# Substitution notes for a minibinder against acyl-CoA thioesterase-1

The target is bacterial acyl-CoA thioesterase-1, and its chosen site poses a mixed chemical problem. Greasy residues (M119, L120, F183, L185, A189, L200) lie close to arginines (R121, R152, R192, R197), the polar N156 and the small glycines G190 and G199. A binder must bury nonpolar surface without leaving charges and polar groups unanswered. All structures and outcomes below were computed, and none was measured.

Target sequence: MAWLSRQGRYERRRVLVHLALGLAGFASASAAAPAAAPAQPLIWAFGDSLAAGYGLPPAQGFTAQLQTALRRQGIAATVANGGVAGDTAAQGRARLRWGLRGLKRTPDLVIVELGANDMLRGLPVAQARANLDQILTELQRRRIPVLLAGMRSAPNLGPDYARAFDGMYPTLARTHRVPLYPFFLDGVAGQRSLIQRDGLHPNAQGVSIVVGRILPSVRQALS

Starting minibinder: MKSLKELIEIFDEAWETDDKEALKKLKKDFLEYLKKKLENGDLKFEDEEQKFQYAKIMFVFSFI

This is the structural model for those sequences.
Amino acid sequence: MAWLSRQGRYERRRVLVHLALGLAGFASASAAAPAAAPAQPLIWAFGDSLAAGYGLPPAQGFTAQLQTALRRQGIAATVANGGVAGDTAAQGRARLRWGLRGLKRTPDLVIVELGANDMLRGLPVAQARANLDQILTELQRRRIPVLLAGMRSAPNLGPDYARAFDGMYPTLARTHRVPLYPFFLDGVAGQRSLIQRDGLHPNAQGVSIVVGRILPSVRQALS
Amino acid sequence: MKSLKELIEIFDEAWETDDKEALKKLKKDFLEYLKKKLENGDLKFEDEEQKFQYAKIMFVFSFI
């Protein structure tokens, strides 16, 4: 694939250019080159029905399409499906450790995509926030890099709920110093041609748009 | 005034058939229904599924 020859090598060349300084001085001992991205990264998409690929054949779901898109860009990634349809943040938290133990090895990146079902069920924002905080704390304790994927609230829950829910994701991202992809359904939400008959879940084309939009954030989180 | 159950059914049909004018009219009717129910303190759901469908529809209407 021609993509690997330009953009992939450009990013890796930035890292390599700094290696020569390690021979020059004792004061540069702390300037060891940044750890290179794994040659075959394992990405775990940890979330709800959107991560699971609800209503779609497995090959058309988020994890399969993200994996294909990364590989087309020269990143030999495996994207493991950690989605459970209907999961709230509390339900995700409860299965986090067991889910990690089920992976063949420690993931190089976890995409955390939870909170939408808390919002759709009208559950307290403080509850969703506390459970996401515990998920992020556990992943940080294990030194696993995270990309937090956010969501937006429904307006029927009032402006205070909306402000708290929508603001939860940037606040968690700052607190845990993890990158944020602000809105998982950006470019897809409300577009009938990209959404299944339930009015909520993306169809295969909608998933392609989601993947295309999150891909730069995923690549940056891997580097 | 239509019931919440009836409004949800109208949404499903208009969404299924991609009836943009029906969706536009329904958004107006849905918001008016909600305004009246909130003013009276009378917004109630029959079960958790109806509550979920209501929140879903409001989420969709925030983008159309």

In the starting model, helix 1 of the binder lay near R192 and R197, with W15 and E16 at its end and D18 in the loop beyond. Helix 3 covered the rest of the site, F59 and F63 facing the greasy patch. Each variant below was compared with the running best at that point.

## W15Y and D18E

This variant changed two binder residues near R192. W15 lay against the target's G190, R192, I195 and G199, and its backbone hydrogen-bonded to R192; D18 touched R192. With Y15 and E18 together, predicted affinity fell, and the starting design remained the running best. The model placed neither new side chain reliably, so the contacts do not explain the result or divide the blame.

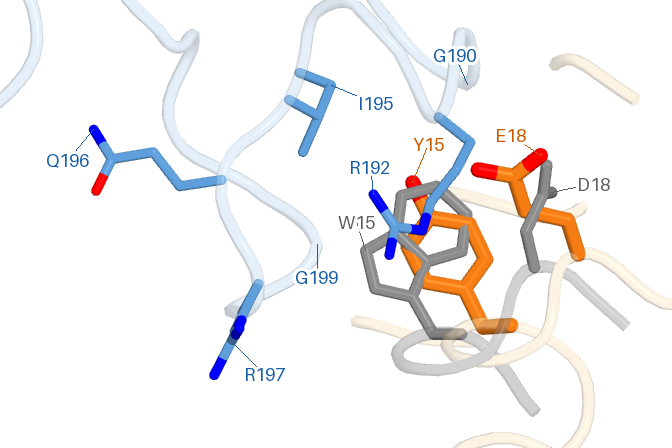
W15Y and D18E in close-up, with the old side chains gray, the new ones orange and target residues including G190, R192, I195 and G199 blue. Throughout, dashed lines are the polar contacts of just the one model drawn; some don't hold up in repeat predictions, and the text doesn't count them.

## L34Q and M58H

L34, on helix 2, had no steady contact with the target, while M58, on helix 3, rested against P155 and N156. Replacing them with glutamine and histidine gave a variant expected to be a much stronger binder, and it became the running best. Q34 now reached N156, and H58 kept both of M58's neighbors. More polar side chains probably suited the surroundings of N156, though the pair was tested together and the gain cannot be divided.

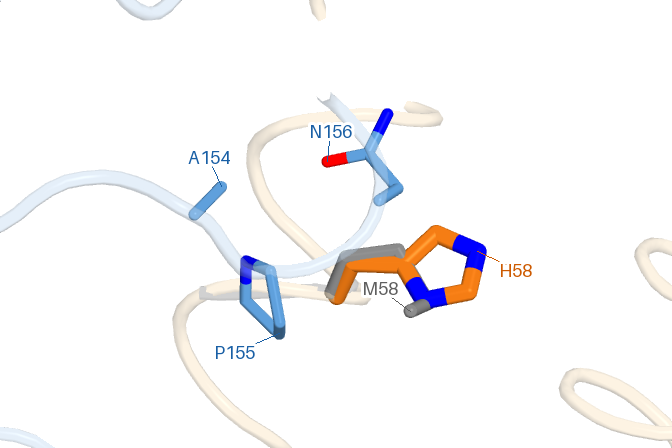
M58H in close-up, with target residues A154, P155 and N156.

## E16S and H58R

E16 formed a salt bridge with R197 and a backbone hydrogen bond to R192; H58 touched P155 and N156. The substitutions put serine and arginine in their places. Predicted affinity decreased sharply, and the variant was set aside. S16 kept the backbone bond but lost the salt bridge, while R58 moved to L157. Nearby, Y54 lost N156 and F59 lost A154 and F183. Losing the negative charge opposite R197 may have contributed, but the two changes were not separated.

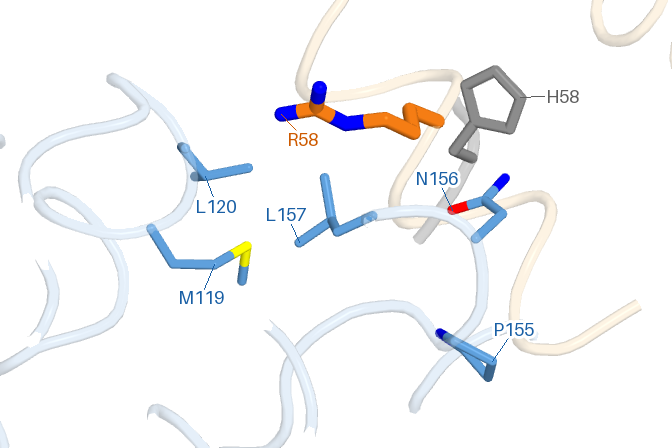
H58R in close-up, with target residues including P155, N156 and L157.

## F61L

F61 sat on helix 3 without a steady target contact, and this variant shortened it to leucine. It was expected to be a stronger binder than the running best, which it replaced. L61 made no steady contact either. Elsewhere, the side chain of Q34 gained a hydrogen bond to the backbone of N156 and V60 met G199, while I64 lost G190. Any benefit was therefore probably indirect, and the contacts do not show how it arose.

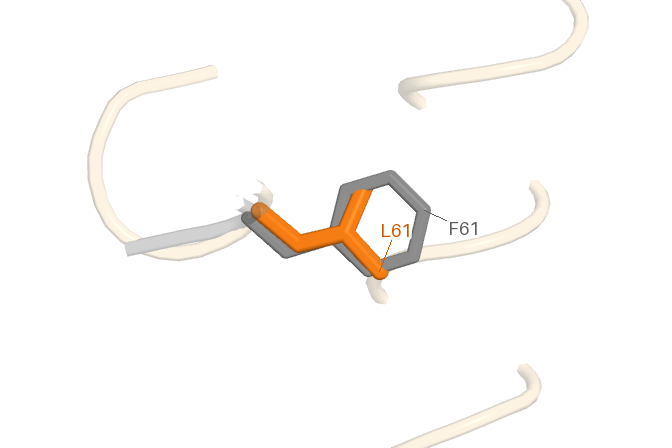
F61L in close-up, with no target residue near enough to be drawn.

## E16F and D18L

In the running best, E16 formed salt bridges with both R192 and R197, and D18 lay against R192. This variant replaced both acids with nonpolar residues, and predicted affinity fell steeply; the running best stood. F16 still touched R197 and L18 still touched R192, so contact alone was not enough. The likely reason is the loss of negative charge beside two arginines, although the pair does not show which acid mattered more.

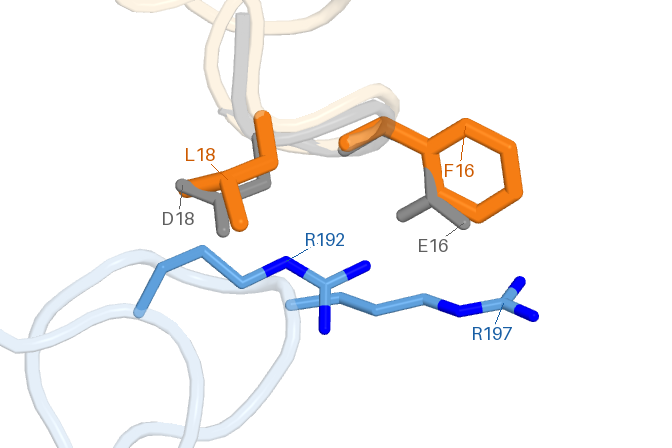
E16F and D18L in close-up, with target residues R192 and R197.

## V60A

V60, on helix 3, rested against G199. Trimmed to alanine, it gave a variant expected to be a much weaker binder, so valine was retained. A60 made only marginal contact with G190 and G199. Because this was a single substitution, the loss can be assigned to it, and the smaller side chain probably filled the space beside the glycines less well.

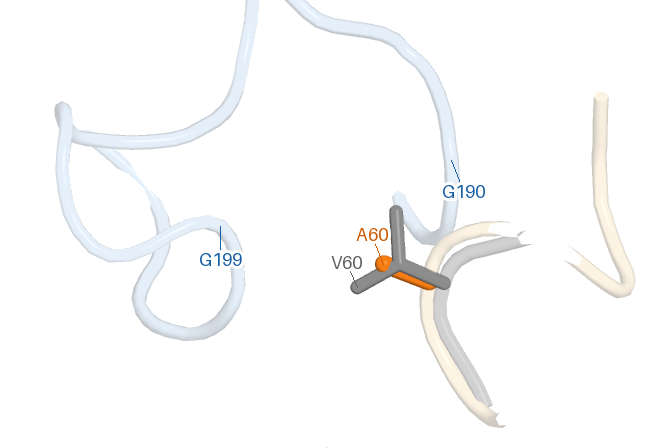
V60A in close-up, with target residues G190 and G199.

## F59M and F63N

Two helix 3 phenylalanines changed here. F59 touched M151, A154, F183, L185, A189 and L200; F63 touched R152, F183 and A189. With methionine and asparagine instead, a large drop in predicted affinity followed, leaving the running best as it was. Neither new side chain had a trustworthy placement, so no new contacts can be read. Loss of aromatic surface from a greasy patch is a plausible cause, but the two positions cannot be separated.

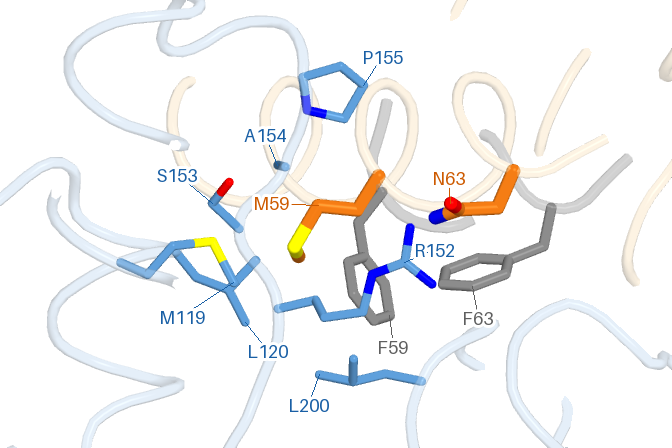
F59M and F63N in close-up, the variant laid onto the earlier design's pose, with target residues including M119, R152, A154 and L200.

## Q34A

The side chain of Q34 touched N156 and hydrogen-bonded to its backbone. Alanine replaced it in this variant. Predicted affinity decreased, and Q34 stayed. A34 had no steady target contact. H58 gained a hydrogen bond to N156 but lost P155, and Y54 lost N156. The simplest inference is that alanine was too short and nonpolar to replace the glutamine's polar contact.

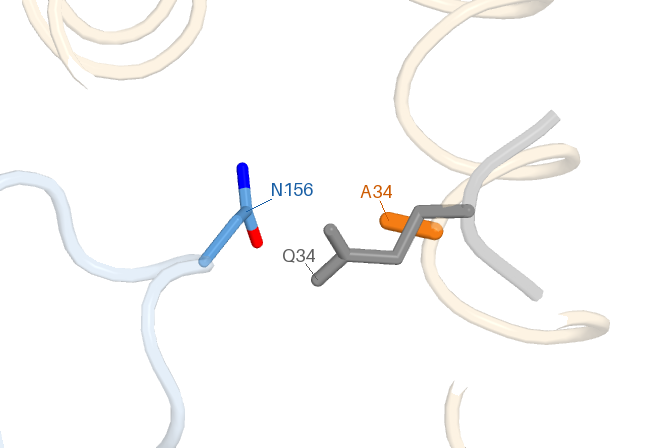
Q34A in close-up, with target residue N156.

## F59Y

This variant added a hydroxyl to F59, which was surrounded by M151, A154, F183, L185, A189 and L200. It was expected to be a far weaker binder than the running best, which did not change. Y59 kept only A154 and L200, and several contacts slipped elsewhere, including the hydrogen bond from Q34. The added hydroxyl, with no hydrogen-bonding partner in the model, probably fitted this nonpolar pocket poorly.

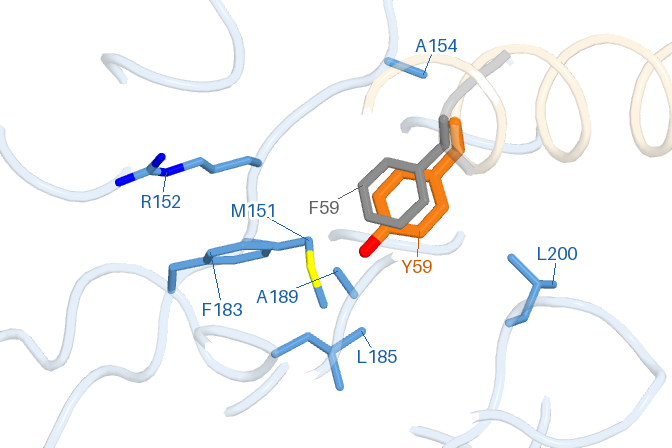
F59Y in close-up, with target residues including M151, A154, F183, L185, A189 and L200.

## F63Y

At F63, which touched R152, F183 and A189, the same change from phenylalanine to tyrosine was tried. Predicted affinity again fell by a large margin, and F63 was kept. Y63 held F183 and A189 but lost R152, and W15 lost G190. Here too the added hydroxyl had no modelled hydrogen bond, a likely cost beside largely nonpolar neighbors.

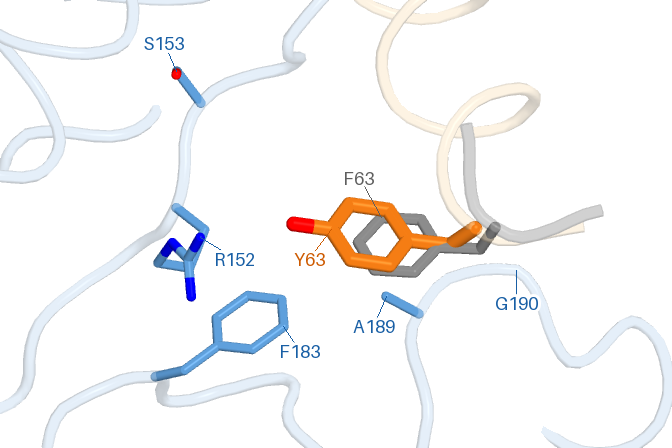
F63Y in close-up, with target residues including R152, F183, A189 and G190.

## W15Q

W15 now spanned G190, R192, I195, R197 and G199. Its backbone hydrogen-bonded to R192, and its side chain to the backbone of Q196. Glutamine took its place, and the variant was expected to be a much weaker binder; tryptophan remained. Q15 had only slight contact with R192, R197, D198 and G199. A new salt bridge between D18 and R192 did not offset this. Glutamine probably offered too little bulk and aromatic surface.

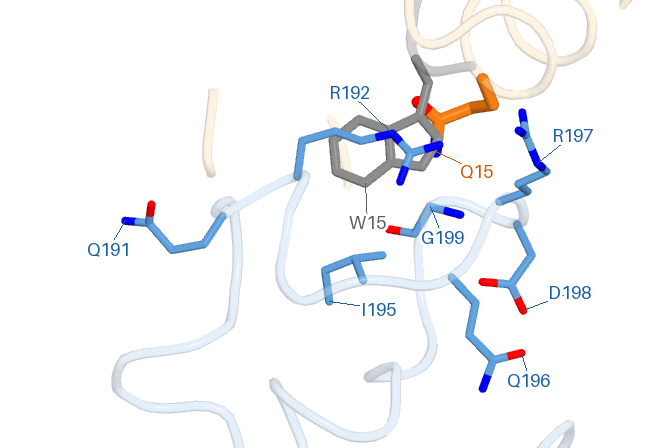
W15Q in close-up, with target residues including R192, I195, Q196, R197 and G199.

## A55N and F59W

A55, on helix 3, touched L120, and F59 occupied the greasy pocket. This variant introduced asparagine and tryptophan together. Predicted affinity rose, and it became the running best. The side chain of N55 hydrogen-bonded to N156 and to the backbone of L120. W59 kept most of F59's neighbors, losing M151, and its side chain hydrogen-bonded to the backbone of R152. Added polar contacts with little loss of nonpolar contact may explain the gain, which belongs to the pair.

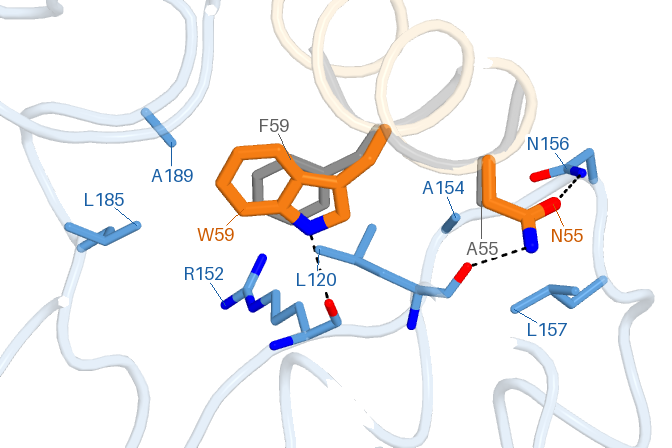
F59W and A55N in close-up, with target residues including L120, R152, A154, N156, L185 and A189.

## F52M and S62G

F52 lay against L120 and R121, and S62 against P155, both from helix 3. Methionine and glycine replaced them. The variant was expected to be a weaker binder, so neither change was kept. M52 retained both neighbors, whereas G62 had almost no contact with P155. Lost aromatic surface, lost side-chain contact or both could be responsible; the pair does not tell them apart.

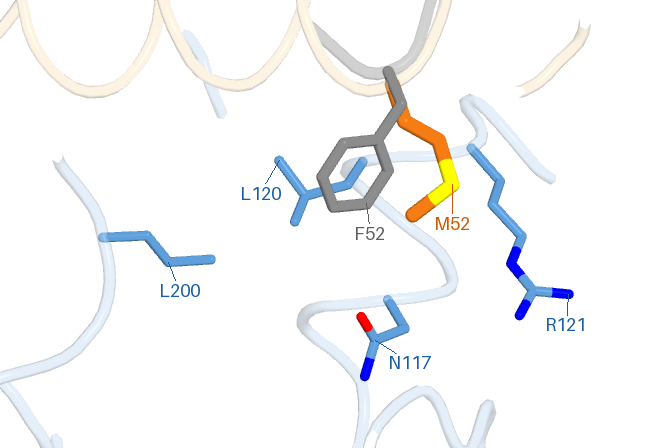
F52M in close-up, with target residues including L120, R121 and L200.

## S62I and F63L

S62 touched P155, and F63 touched F183 and A189. With isoleucine and leucine there, predicted affinity dropped greatly, and the running best was unchanged. I62 kept P155, while L63 kept A189 but lost F183. Losing the aromatic ring beside F183 is a reasonable suspect, though I62 cannot be cleared.

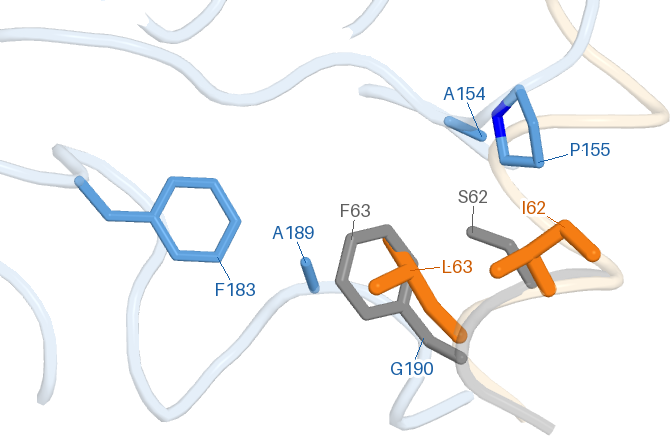
F63L and S62I in close-up, with target residues including P155, F183 and A189.

## W15Y and Q34L

W15 made its broad set of contacts around R192, and Q34 its polar contact with N156. Tyrosine and leucine replaced them, and predicted affinity declined; both original residues stayed. Y15 kept the backbone bond to R192 and touched R192, R197 and G199, but lost G190, I195 and the bond to Q196. L34 still touched N156 without hydrogen-bonding. Both losses may have counted.

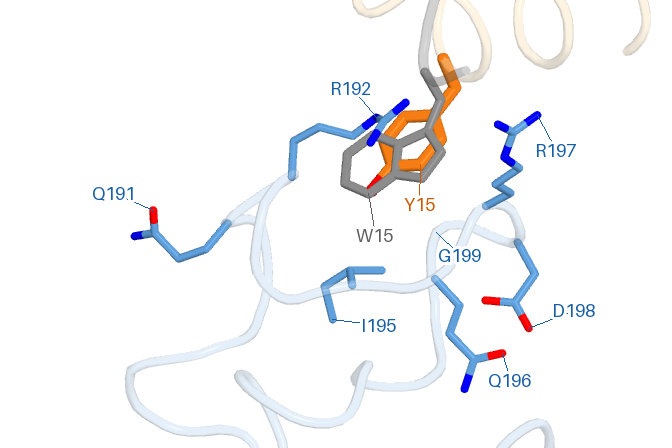
W15Y in close-up, with target residues including R192, I195, Q196, R197 and G199.

## E16D and N55D

E16 paired with R197 and made a backbone hydrogen bond to R192; N55 hydrogen-bonded to N156 and the backbone of L120. Aspartate replaced both. This variant, too, was expected to be a weaker binder, and it was not carried forward. D16 kept the salt bridge but lost its other contacts, and D55 kept N156 but lost L120. The shorter acid at 16 and the new charge at 55 are both possible causes.

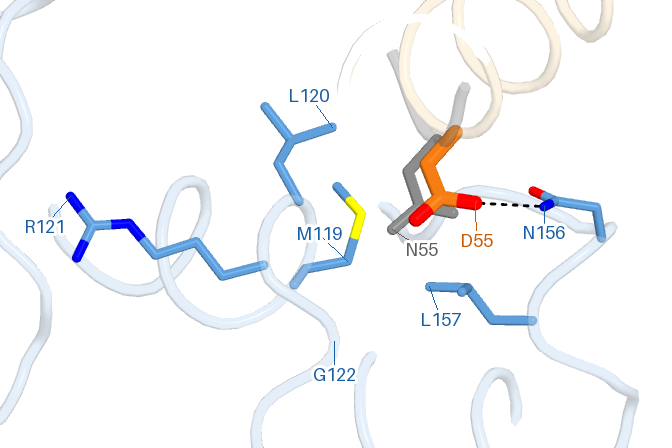
N55D in close-up, with target residues including L120, R121 and N156.

## The overall best design

The overall best was the variant that introduced A55N and F59W, which also carried L34Q, M58H and F61L. It was expected to be a much stronger binder than the starting design.

Final minibinder: MKSLKELIEIFDEAWETDDKEALKKLKKDFLEYQKKKLENGDLKFEDEEQKFQYNKIHWVLSFI

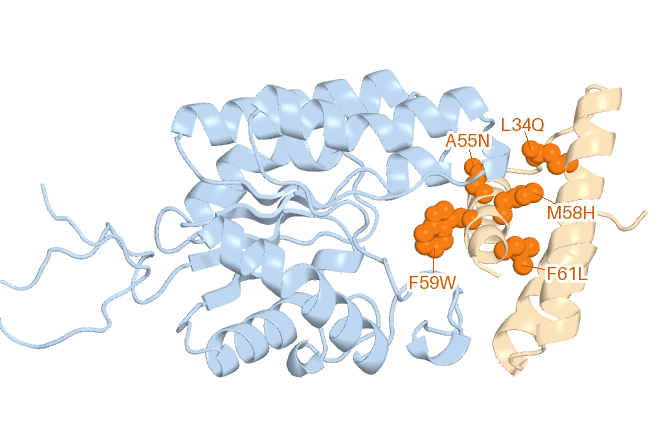
The whole final complex, with the target pale blue, the binder pale orange and the side chains that differ from the start shown as orange spheres.

## What this target wants from a binder

The predictions favored large aromatic side chains at three binder positions. W15 covered G190, R192, I195 and G199, and no replacement matched it. Position 59 needed bulk against F183, L185, A189 and L200: tyrosine failed alone, while tryptophan succeeded alongside A55N. F63 was best left as phenylalanine, since tyrosine alone was costly. V60 also mattered, as alanine alone lost much of the predicted affinity.

Around N156, polar but uncharged side chains looked best. Q34 was supported by its alanine test; N55 and H58 came in with partners, so their separate value is uncertain. Near R192 and R197, the predictions favored keeping the acids E16 and D18, though every test of them was paired. F52 and S62 also seemed worth keeping, with the same doubt. L61 helped without touching the target.

The changes to avoid were small or polar replacements for the key aromatics, hydroxyls without partners in the greasy pocket, and the loss of negative charge beside the arginines.